# Fitting a minibinder to the loops of a deaminase-reductase domain

A site made largely of loops poses an awkward chemical problem: a binder must cover scattered proline, leucine and isoleucine side chains without stranding the carboxylates and backbone groups between them. Here that site belongs to a bacterial bifunctional deaminase-reductase C-terminal domain-containing protein, and its partner is a 94-residue minibinder. All structures and binding effects are computed, not measured.

Target sequence: MGKVLVYIASSLDGFIARRDDDISWLDKFSGDSVDYGYTEFMKNVGNAIMGARTYEQSLLHPERLLTSVKNYIITRRVLKTIPGIDTVFWHDSLSDLVATIKKESDLDIFIVGGGQIISRFIDEGLVDEVRQFIVPVILHDGIPLYSQLTREISLDLIDTVKYQTGIVELRYSLNNEQHQ

Starting binder: SSKIYRLEIYYIDENGREREVIVEAEVRENKLRIIKKTPGVKIPEYTLKALVLFALIYYDPRNEEENQRKFREFFKRTFGDRYRNGRARWRRIR

Computed backbone of the complex, before any changes:
């Protein structure tokens, strides 16, 4: 059975973007020689989930659109869809969404973002693993990765990877006792 | 059922050579697939898909001047200084 996964970069001080959604601070850590395991990660993903803000950013930056998966956009709004991108809008419970996907697929579920959506899935005990890439920058302000959590959540370390770029990857499993 | 689109991309490569890259893409059941491309293309497939998606999102058959302006901006953002003078032709062929 597939896992519910977070795969995301953040600054050392816990931000995933500047307040205007700018992520240009990541540009110098991108390169031909390092893909941070993204290709292998995506091979096992069949479904992606994201918030409306993340989806709208992908419309402005079409290279971010995920063409090989079914995309669920968490929103009550009516947003533009794109031919060639399998898109479903969802506004019911998040646990029902995960259960629905797992009835139809054994592949992994990728929680793309943003921070509010990731935090909601974590708070509801729906995330199995987090792969967080700590970028060697302090942004001092921005859009937080973790926000508005209502409980303390225990983690178990799976692995850590140091990259020559100065990025440190942290892999944690989440202890979701309330949902077991 | 399926729709097939053709994107013709014209640019100057890093060696100053004029290049033409032709991509045909199928849209079926909300999935995008590249079904034909110029042999020996150095542009990665994920980038070719992004260029096709850009055309799907922003191309307006009533305003070719604006289409070229938007494409030049996206091409510059995508390739920076590596490739220059990006131009495109876009149409549905089935």

At the start, binder helix 1 lays A50, L53, F54 and I57 across target P62, E63, L65, I82 and I85. From helix 2, F74 meets target P62 and R77 meets target L60 and H61, while binder V27 and N30 lie along the target loop from P83 to D86. Residues below are the binder's unless assigned to the target. Each variant is made from, and compared with, the parent, meaning the best design so far.

## Strand 4 and the helical face

The R87Y substitution is predicted to reduce affinity for the target. R87, on strand 4, has no persistent partner across the interface, and the tyrosine variant cannot be placed reliably, so the contacts do not explain the loss.

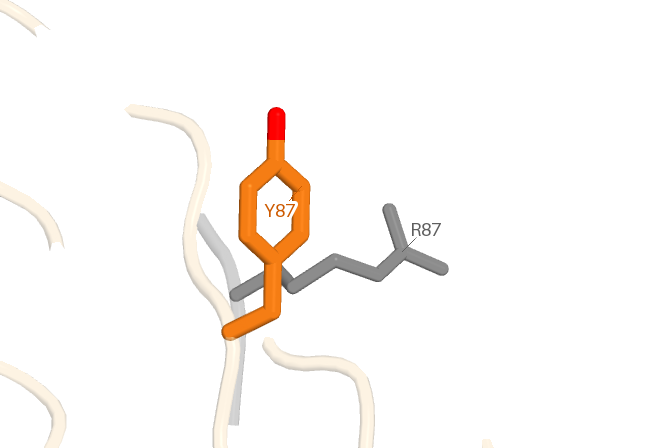
R87Y, with the old side chain gray and the new one orange; target residues, blue in close-ups, are too distant to appear here. Throughout, dashed lines are the polar contacts of just the one model drawn; some don't hold up in repeat predictions, and the text doesn't count them.

L32H/L53I/F74V is a predicted loss for binding. In the parent, L32 on strand 3 grazes target T67 and G84, L53 rests against target L65 and I85, and F74 covers target P62. The variant's binding mode is uncertain. Putting β-branched residues into both helices may spoil the packing, but no single mutation can be blamed.

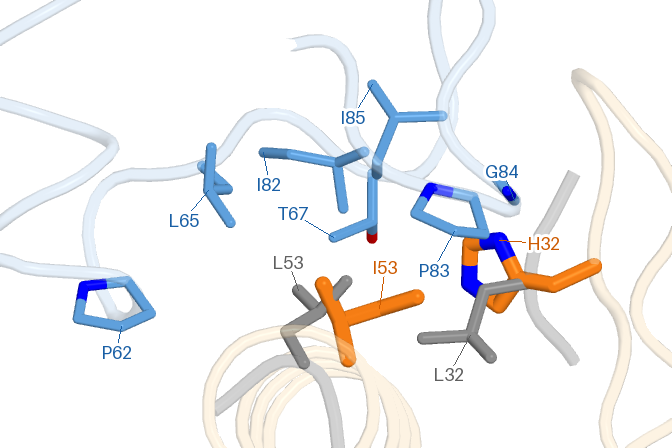
L53I and L32H beside target P62, L65, T67 and I82 to I85.

For L53A/F74Q, the model expects binding to fall. Alanine shortens the side chain that reaches target L65 and I85, and glutamine puts an amide where a ring met target P62. Lost hydrophobic contact is a reasonable inference, although there is no dependable complex to inspect.

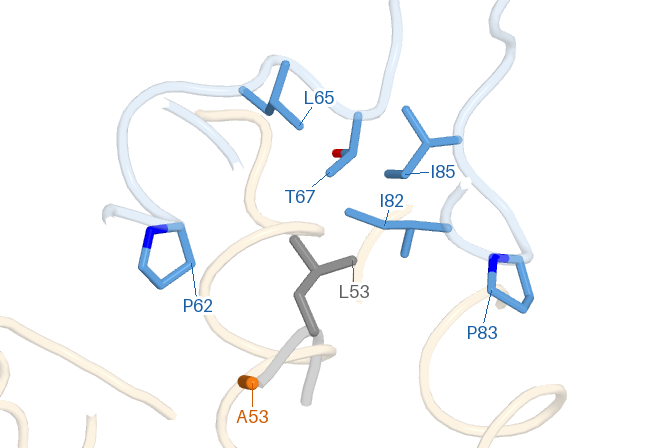
L53A facing target L65, I85 and neighbouring residues.

After Y58R, the computed affinity is lower. Y58, on helix 1, hydrogen-bonds to the backbone of target L59. Arginine can also donate hydrogen bonds, but its flexible, charged chain may be a poor stand-in for a hydroxyl held on a rigid ring. Where it would settle is unresolved.

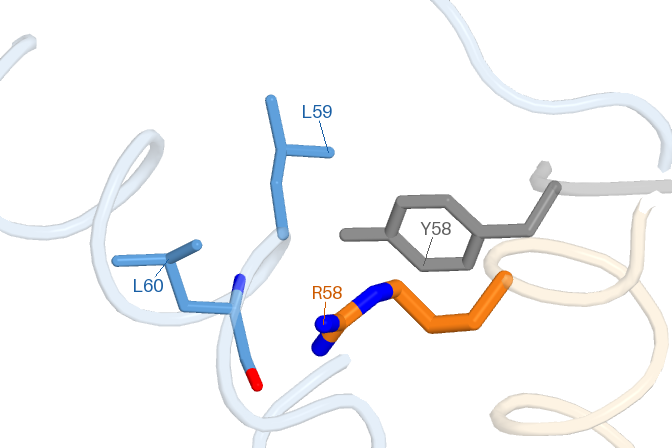
Y58R near target L59 and L60.

With K49S/I57W/R77S, the modelled binder grips the target less well. K49 only brushes target T67, but I57 fits against target P62 and I82 and makes a backbone hydrogen bond with target K80. R77 leans on target H61 and bonds to the target L60 backbone. No convincing arrangement emerges for the variant; crowding by tryptophan and loss of the arginine are both plausible causes.

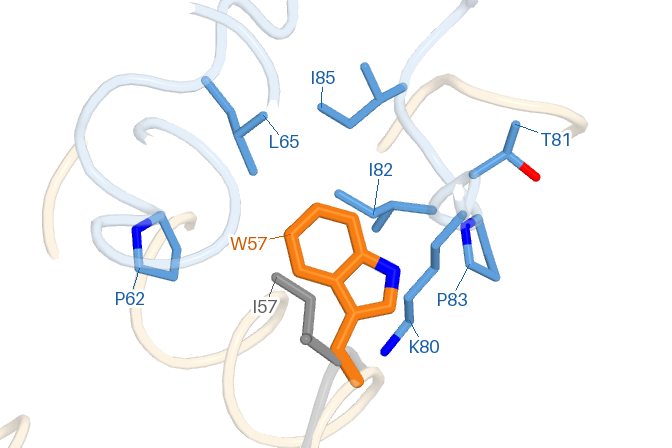
I57W, overlaid on the parent's pose, among target P62, L65, K80 and I82.

With N30S/L32Y/I57V, the binder is expected to bind less tightly. Loop residue N30 pairs its backbone with target I85 and D86, and L32 lies at the edge of target T67 and G84. Valine trims a carbon from the side chain facing target P62 and I82, which might loosen the fit, but the geometry is too uncertain to say. The starting design remains the parent.

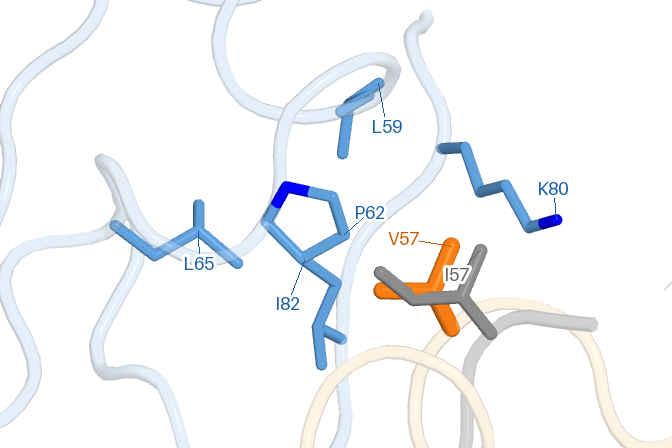
I57V with target L59, P62, L65, K80 and I82.

## Around target G84 and T67

The R28T substitution greatly enhances predicted affinity. R28 has no lasting contact with the target, whereas T28 makes a main-chain hydrogen bond with the backbone of target G84. Since the bond does not use the side chain, threonine probably acts by favoring a suitable loop conformation.

The helices adjust too. Y58 gains packing against target P62, F74 shifts from target P62 to E63, and R77 exchanges its bond to target L60 for a salt bridge with target E63. I57 loses its backbone bond with target K80. R28T is carried forward.

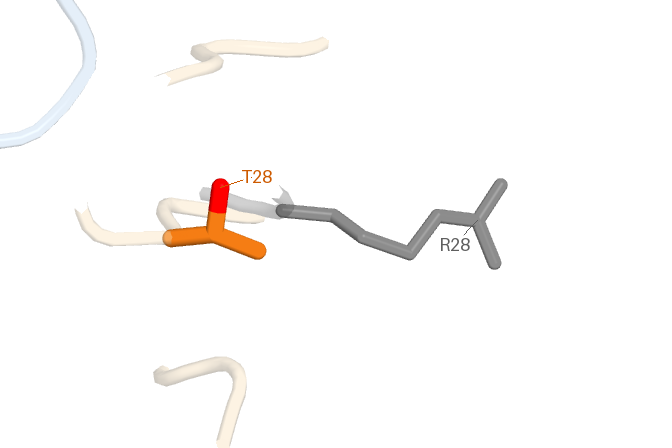
R28T, with no target residue near enough to be drawn.

K49G/F74D is a large loss for predicted binding, and leaves no trustworthy docked structure. In this parent, K49 lies against target T67 and F74 against target E63. Glycine may destabilize helix 1, while aspartate would bring a negative charge toward that glutamate. Either or both could be responsible.

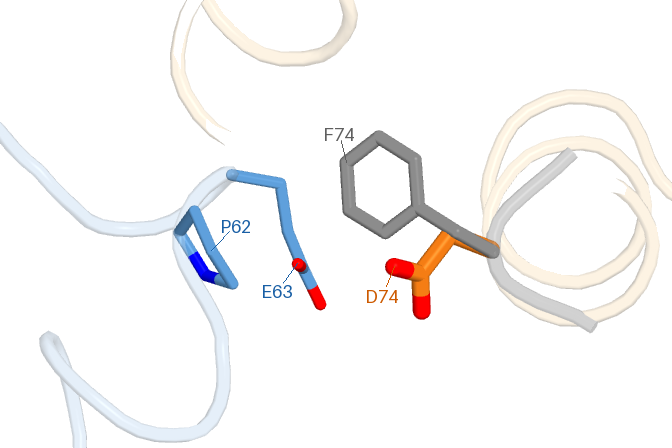
F74D, superimposed on the parent's pose, beside target P62 and E63.

For L32Q, the model expects binding to weaken. L32 now both packs against target G84 and shares a backbone hydrogen bond with it; glutamine keeps only a glancing touch. Glycine leaves its main chain exposed, and a nonpolar side chain of the right shape seems to cover it better than an amide does.

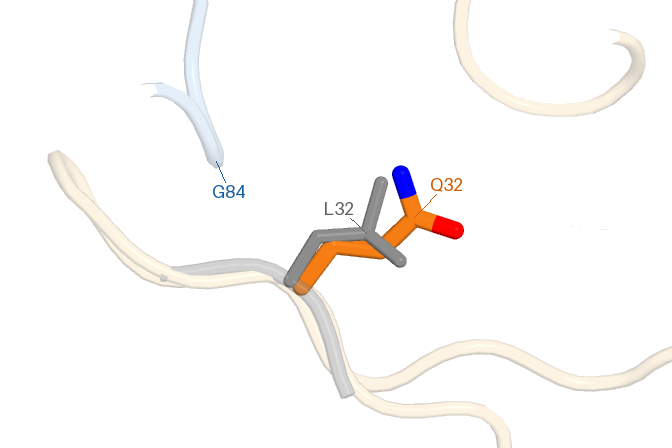
L32Q next to target G84.

After L32I/Y46R, the predicted affinity is higher. I32 lacks leucine's backbone bond but packs against target T67 as well as G84, and K31 picks up a backbone bond to that glycine. On helix 1, R46 just reaches target Y38, where Y46 had no regular partner. F74 returns from target E63 to P62, while packing is lost between Y58 and target P62, and between R82 and target D32. The credit cannot be divided, and both mutations enter the parent.

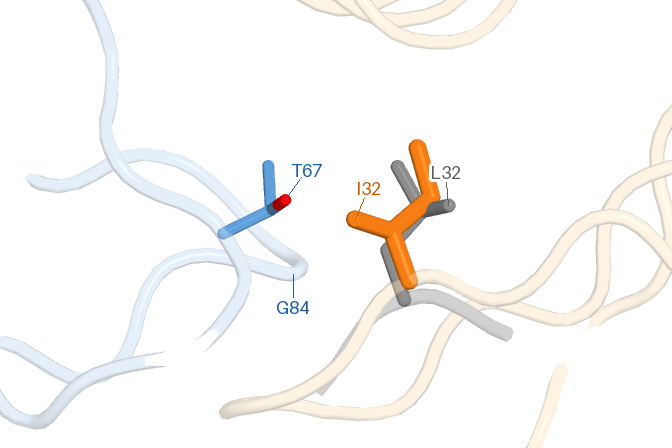
L32I with target T67 and G84.

## Helix 2, the binder loops and the target's carboxylates

With K31Y/F74R, the binder is predicted to hold the target less firmly. Y31 loses the backbone bond to target G84 and only skims it and target I85. R74 forms a salt bridge with target E63, in place of the ring's contact with target P62. The new ion pair apparently fails to repay what the two mutations give up.

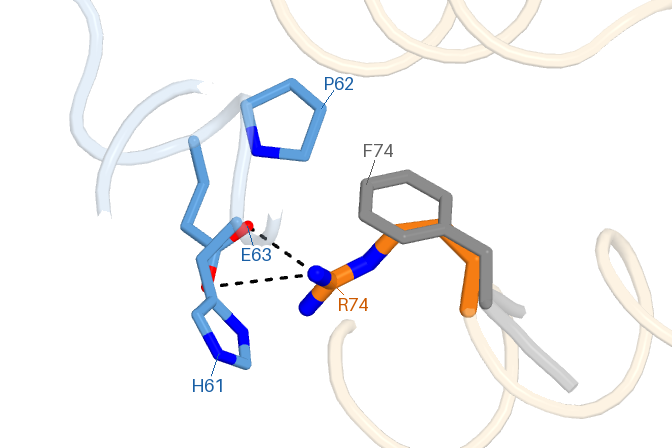
F74R alongside target H61, P62 and E63.

With K31T/K49I/T78L, the binder is expected to bind more tightly. T31 also gives up the bond to target G84, so that loss alone is unlikely to explain the previous result. I49 touches target T67 more lightly than lysine did. On helix 2, L78 packs against target E63, where T78 had no steady contact. Leucine against glutamate's methylenes is an appealing explanation, though it is not tested alone. All three mutations are kept.

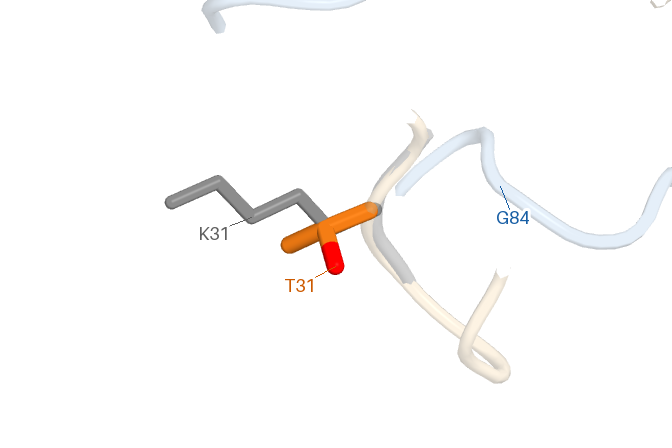
K31T near target G84.

The R82H substitution is roughly neutral for predicted affinity. This loop position loses its salt bridge with target D32, and R77 lets go of target H61. Those interactions may be worth little on balance, as is common where water competes for polar groups. The parent keeps R82.

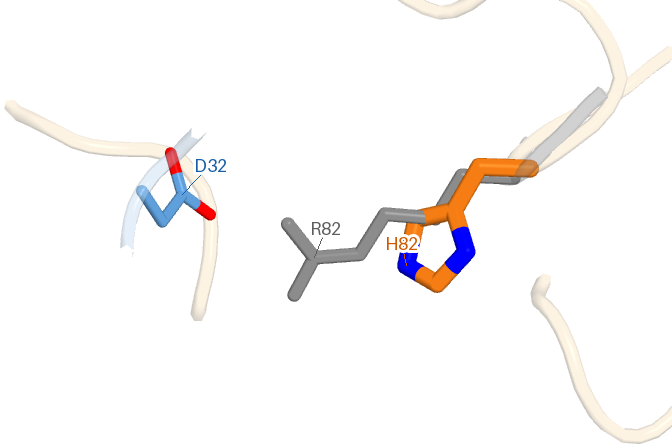
R82H and target D32.

## Helix 1 and the polar rim

L53F is a loss for binding in the model. Phenylalanine retains leucine's contacts with target L65 and I85 and extends to target T67, I82 and G84, but I32 no longer packs against that glycine. The ring may be intruding on its neighbour, so touching more of the target need not mean fitting it better.

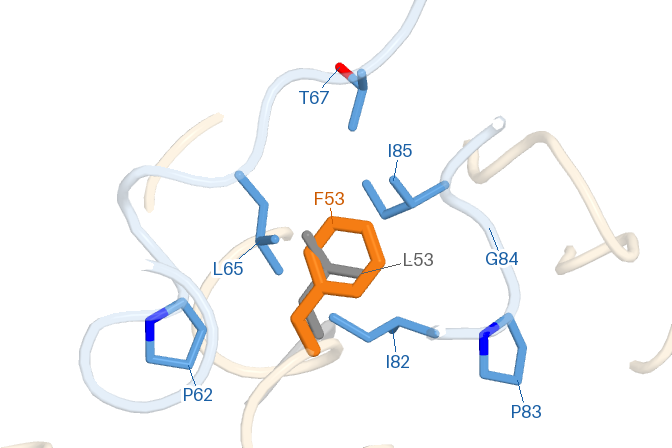
L53F among target L65, T67, I82, G84 and I85.

For V27H/A50N/L53V, the model expects binding to fall sharply. V27, on strand 2, sits against target P83, A50 against target E63, and L53 against target L65 and I85. The first two become larger and more polar while the third shrinks, which probably disrupts a close nonpolar fit. The variant has no well-defined placement to confirm this.

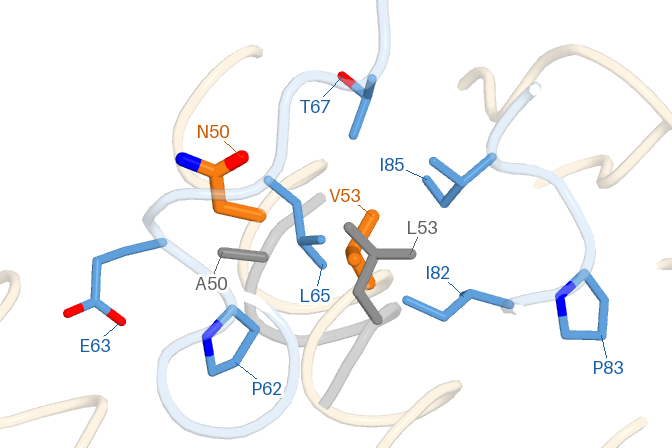
L53V and A50N facing target E63, L65, I85 and their neighbours.

After T31H/L53D, the computed affinity is much lower, and the binding mode is again unclear. T31 makes only marginal contact with target G84, so suspicion falls on aspartate, whose charge would be costly to bury against target L65 and I85. A contribution from histidine cannot be excluded.

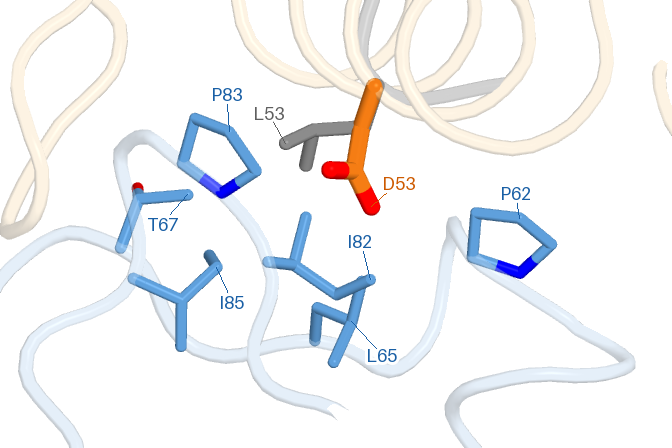
L53D, laid onto the parent's pose, near target L65, I82 and I85.

With E29A/N30M/R77F, the modelled grip on the target is far weaker. The loop keeps its contacts: position 29 still bonds to target G84 through the backbone, and position 30 still rests on target D86. F77, however, merely packs against target E63, losing arginine's salt bridge there, its bond to the target L60 backbone, and its bonding and packing with target H61. L78 also leaves target E63. New packing of Y58 on target P62 and F74 on target E63 seems poor compensation for that polar network.

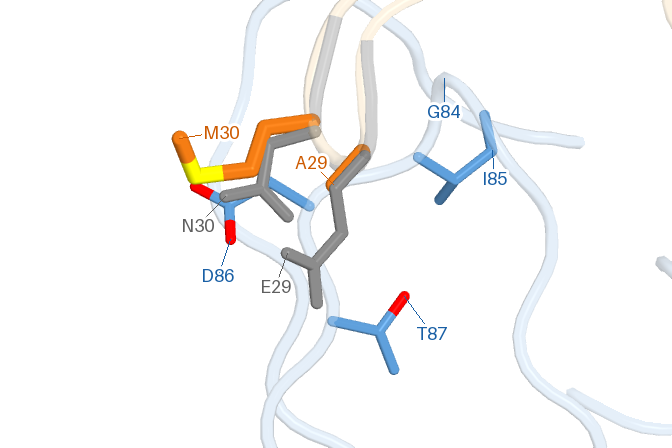
E29A and N30M along target G84, I85, D86 and T87.

With E29I/A50R/Y58M, the binder is expected to bind much less tightly. I29 preserves the backbone bond to target G84, and R50 adds a bond to the target E63 backbone while still packing there. But M58 cannot reproduce tyrosine's bond to target L59, and only grazes target L59, L60 and P62. Although F74 gains contact with target E63, F54 comes off target P62 and R77 loses its hydrogen bonds to target L60 and H61. Extra bulk at position 50, the missing hydroxyl, or both may unseat the helices.

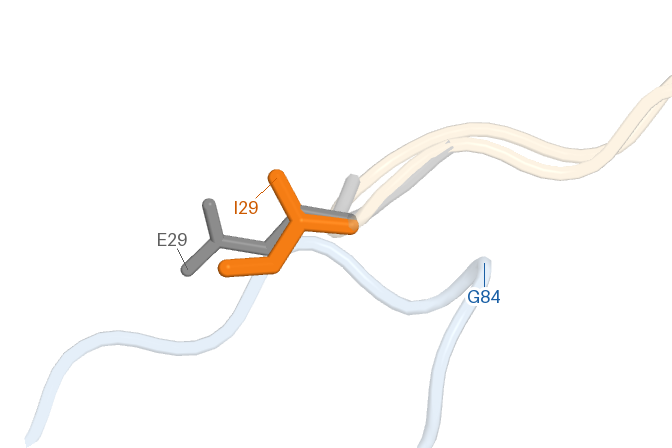
E29I beside target G84.

## The assembled interface

The best design of the series is the parent carrying R28T/K31T/L32I/Y46R/K49I/T78L. It is predicted to bind far better than the start, and its interface is modelled with confidence.

Final binder: SSKIYRLEIYYIDENGREREVIVEAEVTENTIRIIKKTPGVKIPERTLIALVLFALIYYDPRNEEENQRKFREFFKRLFGDRYRNGRARWRRIR

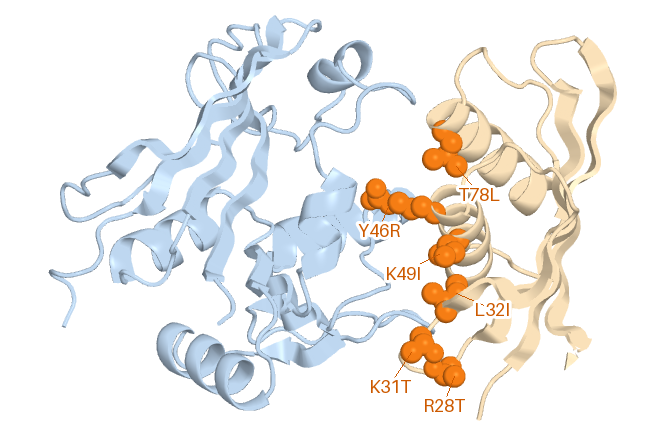
The whole final complex, with the target pale blue, the binder pale orange and side chains that differ from the start as orange spheres.

The predictions favor a binder loop that meets target G84 backbone to backbone, through positions 28 and 29. Threonine at 28 is the clearest individual gain. Beside it, position 32 does best with an aliphatic side chain, while V27 covers target P83 and N30 rests on target D86.

On helix 1, they favor a close nonpolar fit: small A50 against target E63, L53 against target L65 and I85, F54 and I57 around target P62, and Y58 bonding to the target L59 backbone. On helix 2, the preferred arrangement has F74 on target P62, L78 on target E63, and R77 linking target L60, H61 and E63. Single mutations support leucine at 53 and tyrosine at 58; the other helical preferences are inferred from contacts and combined mutations. The R82 salt bridge appears dispensable.

The predictions argue against enlarging, shrinking or charging position 53, adding bulk at 50, removing the rings at 58 and 74, or replacing the arginine at 77. An extra contact or salt bridge is not expected to help if making it disturbs the fit already there.